The target is ferrous iron transport protein A from Oscillospiraceae: MWAEQSVTGRANPAPIGGVIPLAMADAGVEMQVMSVKGKEDTKRFLETLGFTKGSEVSVVNRMGGNVIVRVKESRVAISQSMAAKILCCGKE

The starting nanobody, numbered sequentially along its chain: QVQLVESGGGLVQAGGSLRLSCAASGLTSSILLAGWFRQAPGKEREFVAAINRSGITEYADSVKGRFTISRDNSKNTQYLQMNSLKPEDTAVYYCAAVLLRRGGGSSTETYWGQGTQVTVSS

Backbone model:
Amino acid sequence: MWAEQSVTGRANPAPIGGVIPLAMADAGVEMQVMSVKGKEDTKRFLETLGFTKGSEVSVVNRMGGNVIVRVKESRVAISQSMAAKILCCGKE
Amino acid sequence: QVQLVESGGGLVQAGGSLRLSCAASGLTSSILLAGWFRQAPGKEREFVAAINRSGITEYADSVKGRFTISRDNSKNTQYLQMNSLKPEDTAVYYCAAVLLRRGGGSSTETYWGQGTQVTVSS
């Protein structure tokens, strides 16, 4: 899941840029969107909510099966499965 | 220097169990996300399981109910308990860790272990 942006099978200690699913991010960690996975209608739906490459995101809270996410200046609630399709890296 | 070292792989009969360990050393920050991937011959590396600092877990559909990821923060070690093993679980298993870069950036970095072989015979 998160490794789709990684190059094939590295065991070398030299690090590469890390990408994590938004569903797995700790609350309060500021990140930015790198890509959105899934079928085209899923990608389009998430993009309409503001999840586009470079968008600032952070997890605000989790409630049951939902992740409350701040994207840009808005808050949205999305399922954990939808949040897992949003791949993020650390914000510069 | 950050290093991840897997152990616990081996040969086991179908239906058996193995427990993999991944010890991390040289950490410059806390591990944001820890996980396991596997690669069978001729296939792409695939996700198996992950756990974040808060204990939130995710599993591949093919292993749900059979595998359990856990961690021991006092030892900087994560574990993958593999039960009810099947021949299709045969692969090299890699641990991975995502760390937050310290200093000037807020970027993340992914580190990989060298892998441990798991072979499940029928």

All structures and binding effects described here were predicted by computation, and none was measured in a laboratory.

## Design 1: p.Ile56Glu

In this binder, p.Ile56Glu sharply reduced predicted binding. Ile56, in CDR2, had rested against target Arg62, and the variant could not be placed reliably on the target. Glutamate beside arginine looks attractive on paper, but arginine also has a hydrocarbon stem, and the likely inference is that this spot needed nonpolar contact more than an opposite charge.

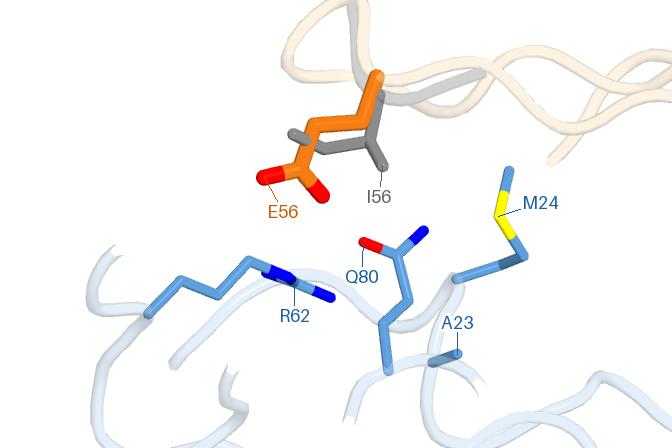
p.Ile56Glu overlaid on the earlier pose, with the old side chain gray, the new one orange, and target Ala23, Met24, Arg62 and Gln80 blue. In every panel, a dashed line is a polar contact in that particular model; only those that persist from model to model count as bonds in the text.

## Design 2: p.Arg53Asp + p.Ser107Gly + p.Tyr111His

Set against the starting nanobody, the p.Arg53Asp + p.Ser107Gly + p.Tyr111His variant was predicted to be a far weaker binder. CDR2 Arg53 had formed a salt bridge with target Asp26, while in CDR3, Ser107 had hydrogen-bonded to target Glu92 and Tyr111 had leaned on target Pro15. No dependable complex emerged. Repulsion between the two aspartates was a plausible cause, though it was not isolated.

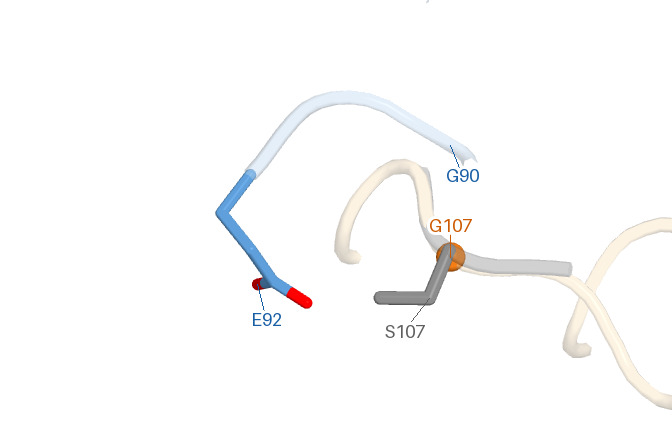
p.Ser107Gly overlaid on the earlier pose, near target Gly90 and Glu92.

## Design 3: p.Glu58Gly + p.Val98Ile + p.Ser106Gly

Next came p.Glu58Gly + p.Val98Ile + p.Ser106Gly. Predicted call: reduced binding. Glycine at CDR2 position 58 gave up most of the contact with target Met24. In CDR3, Ile98 touched target Gly18 and Ile20 where valine had touched Trp2 and Ile20, and Gly106 still bonded to the backbone of target Lys91. Binder Ala96 and Trp112 also lost target Trp2 and Ala3, respectively, so thinner packing may explain the decline.

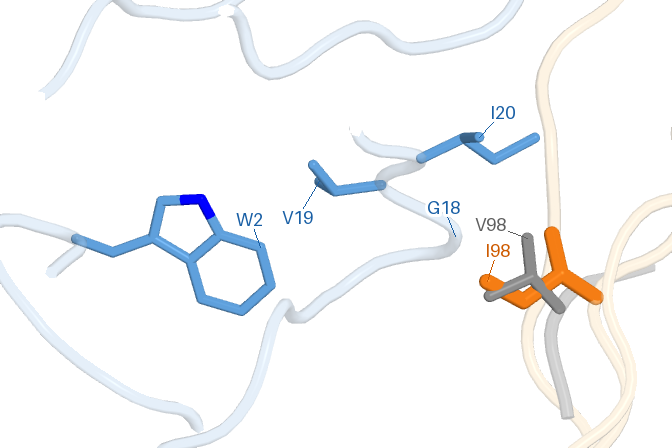
p.Val98Ile among target Trp2, Gly18, Val19 and Ile20.

## Design 4: p.Ala34Pro + p.Ile56Met

With p.Ala34Pro + p.Ile56Met, the modelled interaction was undermined. CDR1 Ala34 had only grazed target Trp2, and binder Ile56 had met target Arg62; the variant's placement was uncertain. Proline could have distorted the backbone, or flexible methionine could have fitted less well than isoleucine.

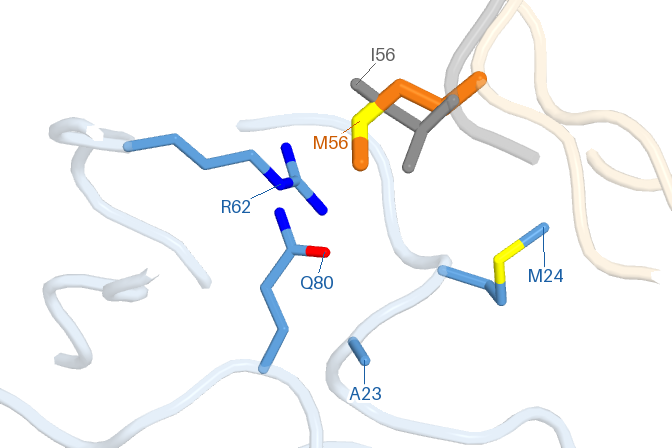
p.Ile56Met beside target Ala23, Met24, Arg62 and Gln80.

## Design 5: p.Ala34Arg + p.Ile51Leu

As for p.Ala34Arg + p.Ile51Leu, this nanobody was predicted to bind more loosely than the start. Binder Ala34 and CDR2 Ile51 had made only glancing contact with target Trp2 and Met24, respectively, and no trustworthy arrangement was found afterwards. These positions usually face a nanobody's core, so a buried charge or altered internal packing may have unsettled the loops.

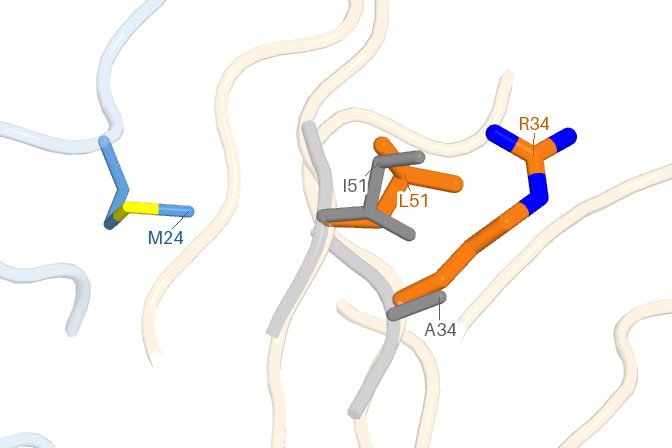
p.Ile51Leu and p.Ala34Arg, shown with target Met24.

## Design 6: p.Leu33Phe + p.Thr57Glu + p.Arg101Asn

In the starting binder, p.Leu33Phe + p.Thr57Glu + p.Arg101Asn greatly reduced computed binding. CDR1 Leu33 had nestled among target Trp2, Ile20 and Met24. CDR2 Thr57 had merely brushed target Met24 and Gln80, as CDR3 Arg101 had brushed target Glu92. The variant had no well-defined binding mode. Phenylalanine may have overfilled a hydrophobic patch that suited leucine, although the two charge changes could also have mattered.

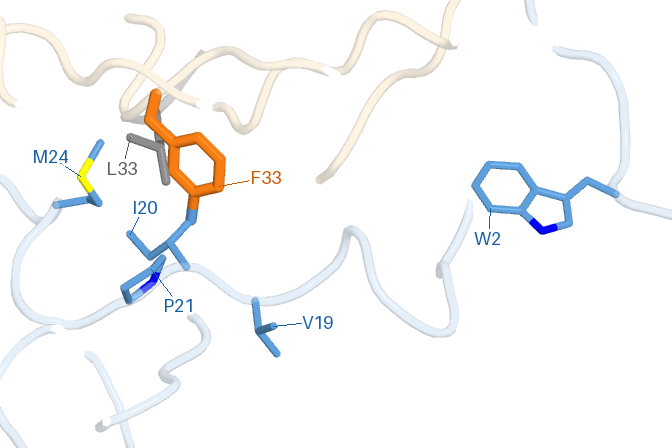
p.Leu33Phe amid target Trp2, Val19, Ile20, Pro21 and Met24.

## Design 7: p.Ser106Phe

The p.Ser106Phe variant, set against the start, was predicted to be a roughly equivalent binder. CDR3 Ser106 had hydrogen-bonded to the backbone of target Lys91, whereas phenylalanine found no lasting partner. Elsewhere, binder Glu58 gained a hydrogen bond to target Gln80, and framework Trp112 traded target Ala3 for Val7. The serine's bond thus seemed dispensable or readily offset. The substitution was not kept.

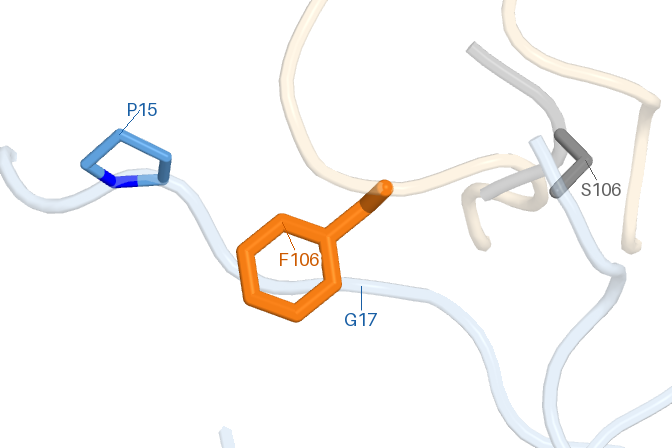
p.Ser106Phe with target Pro15 and Gly17, the old binder overlaid on the new pose.

## Design 8: p.Arg53Phe + p.Thr57Gln + p.Val98Phe

For p.Arg53Phe + p.Thr57Gln + p.Val98Phe, the predicted call was much weaker binding, with no credible docking arrangement. Phenylalanine could not replace the salt bridge from binder Arg53 to target Asp26, and a ring at binder position 98 may have crowded target Trp2 and Ile20, where valine had fitted. Binder Thr57 had been peripheral, but its share could not be separated.

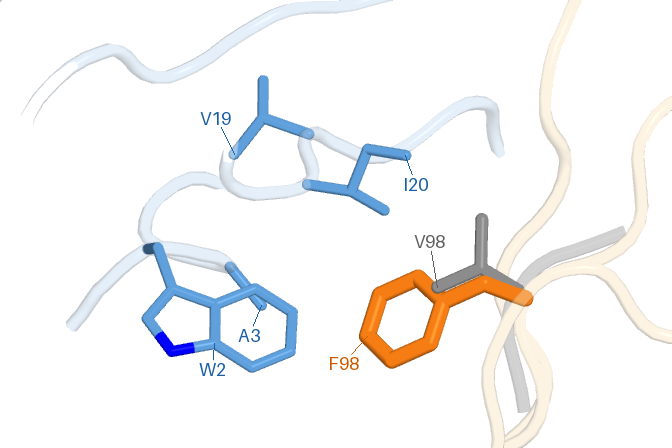
p.Val98Phe near target Trp2, Ala3, Val19 and Ile20.

## Design 9: p.Leu33Phe + p.Asn52Ala + p.Ser106Tyr

Due to p.Leu33Phe + p.Asn52Ala + p.Ser106Tyr, the predicted interaction was severely undermined, leaving the new contacts unresolved. Binder Leu33 again gave way to a larger ring beside target Trp2, Ile20 and Met24. Alanine removed the CDR2 amide that had bonded to the backbone of target Met24, and tyrosine replaced the serine that had reached target Lys91. Disruption around Met24 was a reasonable but unproven explanation.

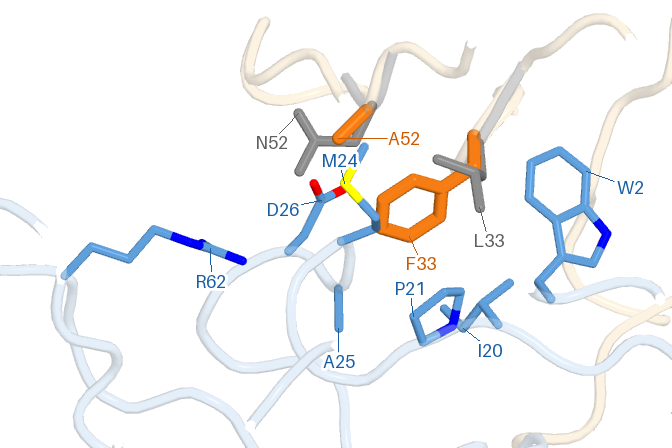
p.Leu33Phe and p.Asn52Ala overlaid on the earlier pose, with target residues including Trp2, Ile20, Met24 and Asp26.

## Design 10: p.Leu32His + p.Arg53Asn

Regarding p.Leu32His + p.Arg53Asn, the nanobody was expected to hold the target more loosely. CDR1 Leu32 had scarcely reached target Asp26, while binder Arg53 had paired with its charge. The variant's orientation was unclear, but neutral asparagine cannot form that salt bridge, which probably contributed. The starting sequence remained the best design so far.

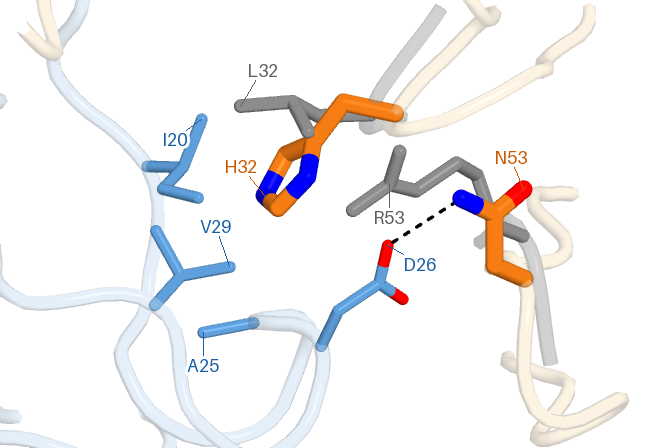
p.Leu32His and p.Arg53Asn near target Ile20, Ala25, Asp26 and Val29.

## Design 11: p.Ala34Phe + p.Glu58Asp + p.Ser106Tyr

In this binder, p.Ala34Phe + p.Glu58Asp + p.Ser106Tyr boosted predicted binding, and all three were carried forward. Binder Phe34 made no persistent target contact, the shorter Asp58 preserved packing against target Met24, and Tyr106 used its own backbone to bond with that of target Lys91. Framework Trp112 gained target Val7, while binder Asn52 lost its packing on target Met24 and binder Thr110 its backbone bond to target Ile16.

These exchanges did not clearly explain the gain. Phe34 might have supported the loops from inside the fold, but no substitution could be credited individually.

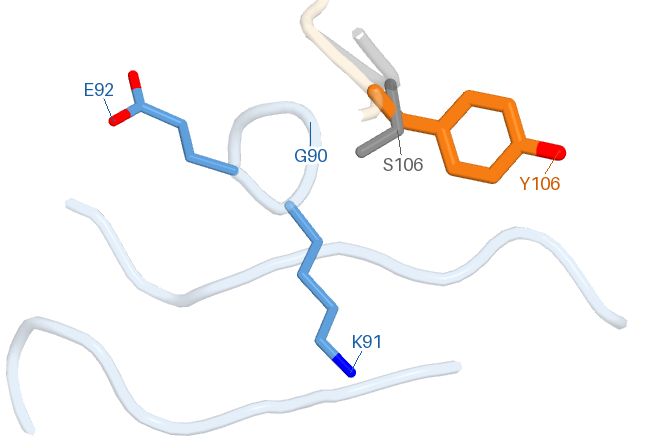
p.Ser106Tyr alongside target Gly90, Lys91 and Glu92.

## Design 12: p.Leu32Ile + p.Gly35Arg

Compared with design 11, the p.Leu32Ile + p.Gly35Arg variant was modelled as a weaker binder. In CDR1, Leu32 had lain against target Ile20, which isoleucine only skimmed. Gly35 had sat at the edge of target Trp2, and arginine there made a hydrogen bond to the backbone of target Val19. However, binder Leu33 and Phe37 both lost target Trp2, and Phe37 lost Ala3 too, suggesting that the new bond came at the expense of more valuable packing.

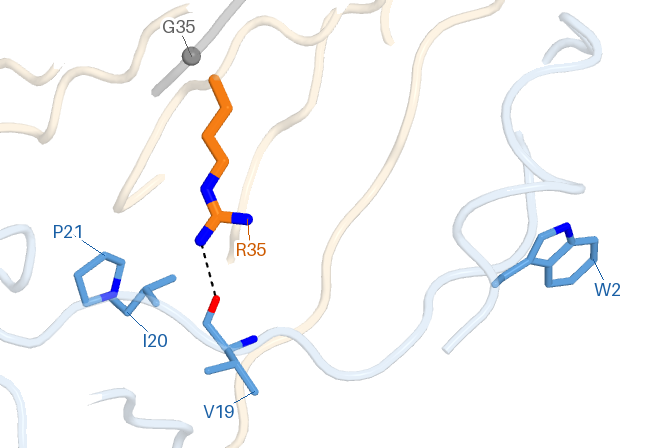
p.Gly35Arg with target Trp2, Val19, Ile20 and Pro21.

## Design 13: p.Ile51Val + p.Gly105Glu + p.Thr108Val

Then came p.Ile51Val + p.Gly105Glu + p.Thr108Val. Predicted call: greatly reduced binding, without a reliable complex. Binder Ile51 and Gly105 had hardly engaged target Met24 and Lys91, but CDR3 Thr108 had hydrogen-bonded to the target backbone at Gly18 and Gly90. Valine has nearly threonine's shape without its hydroxyl, so lost hydrogen bonding was the leading suspect among the three changes.

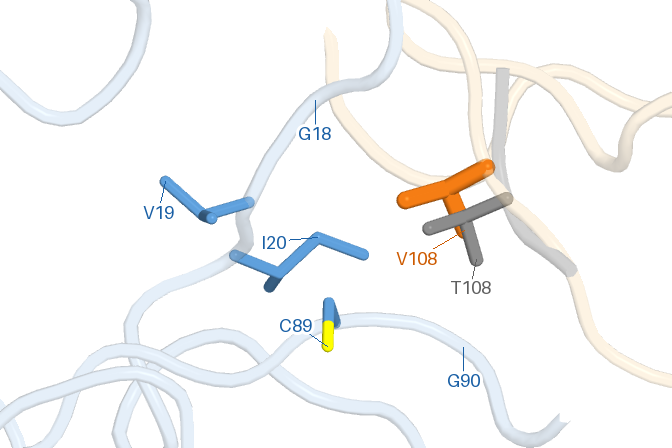
p.Thr108Val beside target Gly18, Val19, Ile20, Cys89 and Gly90.

## Design 14: p.Ile56Leu + p.Val98Asn

Due to p.Ile56Leu + p.Val98Asn, the computed interaction was reinforced, making this the best design so far. Binder Leu56 kept target Arg62 and added Met24, while Asn98 retained valine's contacts with target Trp2 and Ile20. CDR2 also engaged target Asp26 more fully, through Asn52 packing and a hydrogen bond from the Ser54 backbone. Framework Phe37 and Trp112 let go of target Ala3 and Pro13, respectively. Leucine's different branching may have seated CDR2 better, though Asn98 could equally have contributed.

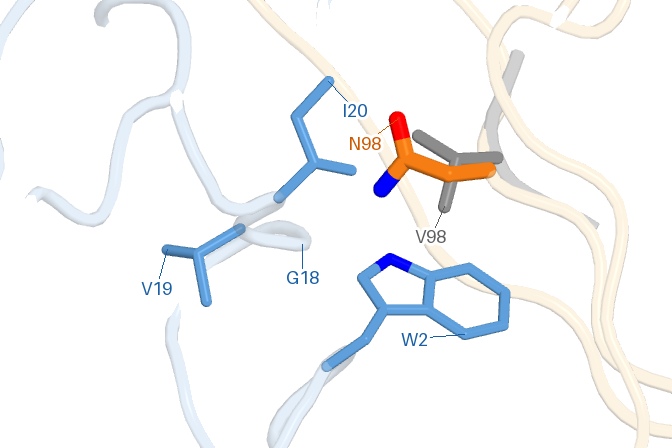
p.Val98Asn among target Trp2, Gly18, Val19 and Ile20.

## Design 15: p.Leu33Asp + p.Ala50Val + p.Tyr106Gln

As for p.Leu33Asp + p.Ala50Val + p.Tyr106Gln, the nanobody was predicted to bind far more loosely than design 14 and found no convincing position. Aspartate put a charge where binder Leu33 had met target Trp2, Ile20 and Met24, probably a costly place to shed water. Valine added bulk at CDR2 position 50, on the fringe of that patch. Glutamine removed the ring of binder Tyr106, which by then lay against target Met31 and Gly90.

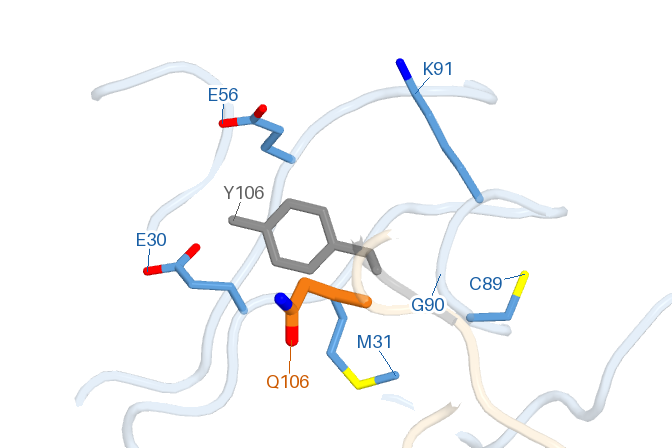
p.Tyr106Gln overlaid on the earlier pose, with target residues including Met31, Glu56, Gly90 and Lys91.

## Design 16: p.Gly35Val + p.Leu56Ile + p.Gly104Ser

In the best design so far, p.Gly35Val + p.Leu56Ile + p.Gly104Ser cut predicted binding steeply. Binder Val35 touched target Trp2 as lightly as glycine had, isoleucine at 56 kept target Arg62 but lost Met24, and CDR3 position 104 still had no stable partner. The nanobody shifted, separating its Asn52 and Ser54 from target Asp26 and its Ala96 from target Trp2. This fitted a preference for leucine at 56, for glycine at 35, or both.

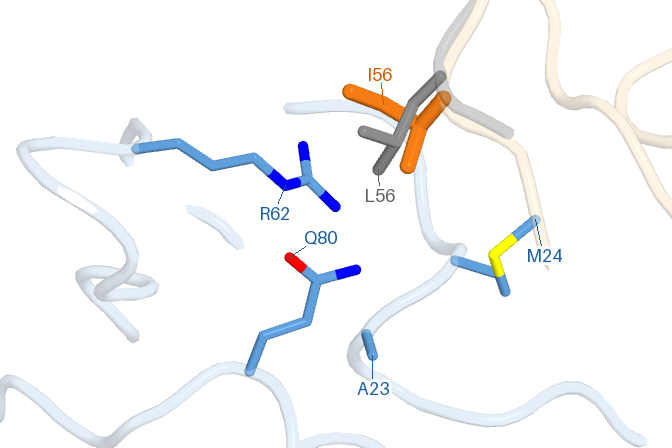
p.Leu56Ile near target Ala23, Met24, Arg62 and Gln80.

## Design 17: p.Leu99Val

The p.Leu99Val variant, set against design 14, was predicted to be a stronger binder and was carried forward. Neither residue at this CDR3 position made sustained contact with the target, so the contacts offered no explanation. Beta-branched valine favors an extended backbone and might have steadied the loop, but that was only a guess.

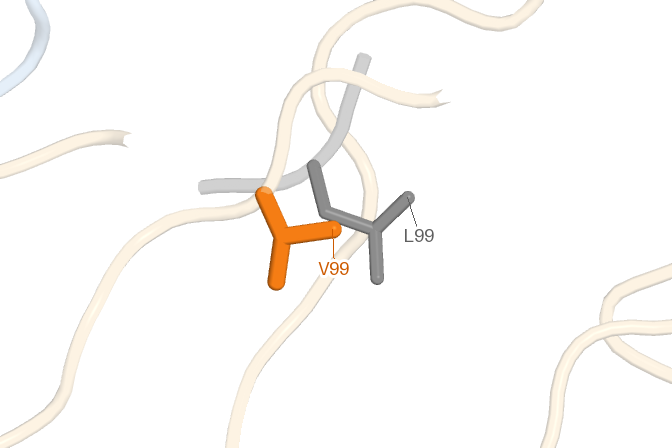
p.Leu99Val, with no target residue close enough to be drawn.

## Design 18: p.Gly35Gln

For p.Gly35Gln, the predicted call was reduced binding relative to design 17. Glycine had lightly contacted target Trp2, and glutamine established no consistent contact of its own. The nanobody moved: its Leu33 and Phe47 lost target Trp2 and its Ser54 lost a hydrogen bond to target Asp26, although its Thr108 gained packing against target Gly18. Made alone, this substitution suggested that glycine's value lay in leaving room for the target's tryptophan.

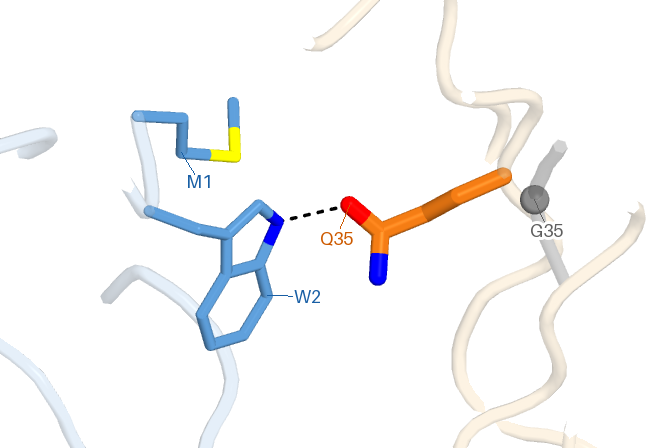
p.Gly35Gln with target Met1 and Trp2.

## Design 19: p.Ser54His + p.Thr108Pro

With p.Ser54His + p.Thr108Pro, the modelled interaction was badly undermined, and the complex could not be defined with any certainty. Binder Ser54 had bonded to target Asp26 through both backbone and side chain, and binder Thr108 to the backbone of target Gly18 and Gly90. Histidine was probably too bulky to copy serine's geometry, while proline lacks both a hydroxyl and a backbone NH. Either could have been responsible.

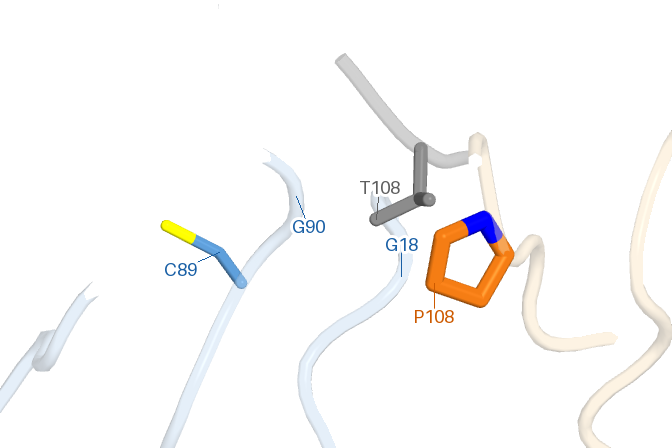
p.Thr108Pro beside target Gly18, Cys89 and Gly90.

## What this target wants from a binder

The best design overall was design 17: QVQLVESGGGLVQAGGSLRLSCAASGLTSSILLFGWFRQAPGKEREFVAAINRSGLTDYADSVKGRFTISRDNSKNTQYLQMNSLKPEDTAVYYCAANVLRRGGGYSTETYWGQGTQVTVSS

It carried p.Ala34Phe + p.Ile56Leu + p.Glu58Asp + p.Val98Asn + p.Leu99Val + p.Ser106Tyr and was predicted to bind far better than the start, with a confidently modelled interface.

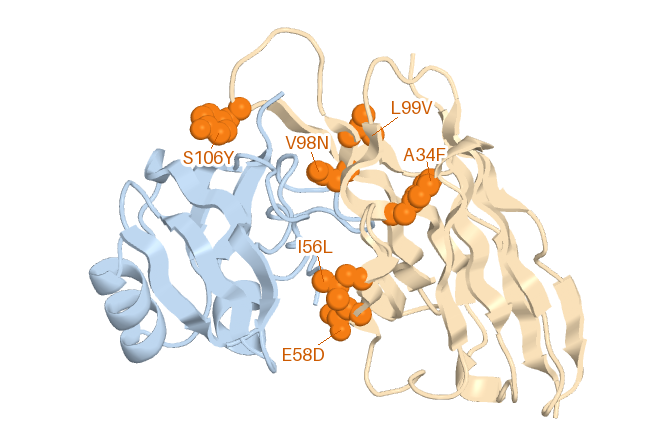
The whole final complex, with the target pale blue, the binder pale orange and the side chains that differ from the start as orange spheres.

The predictions favored a close, mostly nonpolar fit around target Trp2, Ile20 and Met24. Binder Leu33 touched all three, with Phe37, Phe47, Ala96, Asn98 and Thr110 surrounding the tryptophan and Gly35 apparently leaving it room. Leucine suited binder position 56, spanning target Met24 and Arg62, while Asp58 met target Met1 and Met24.

Around that patch, they favored specific polar partners: a positive Arg53 and a small, hydroxyl-bearing Ser54 for target Asp26, the Asn52 amide for the backbone of target Met24, and Thr108 for the backbone of target Gly18 and Gly90. In the final model, framework Arg45 also paired with target Glu4, and binder Tyr106 lay against target Gln32 and Lys91 while bonding to Glu56. Valine was preferred to leucine at binder position 99 despite making no steady contact.

The clearest things to avoid, each tested alone, were glutamate at binder position 56 and glutamine at 35. Combined substitutions also argued, less directly, against other side chains at 35, a ring or charge at 33, larger hydrophobic residues at 98, and giving up Arg53 or the hydroxyls at 54 and 108.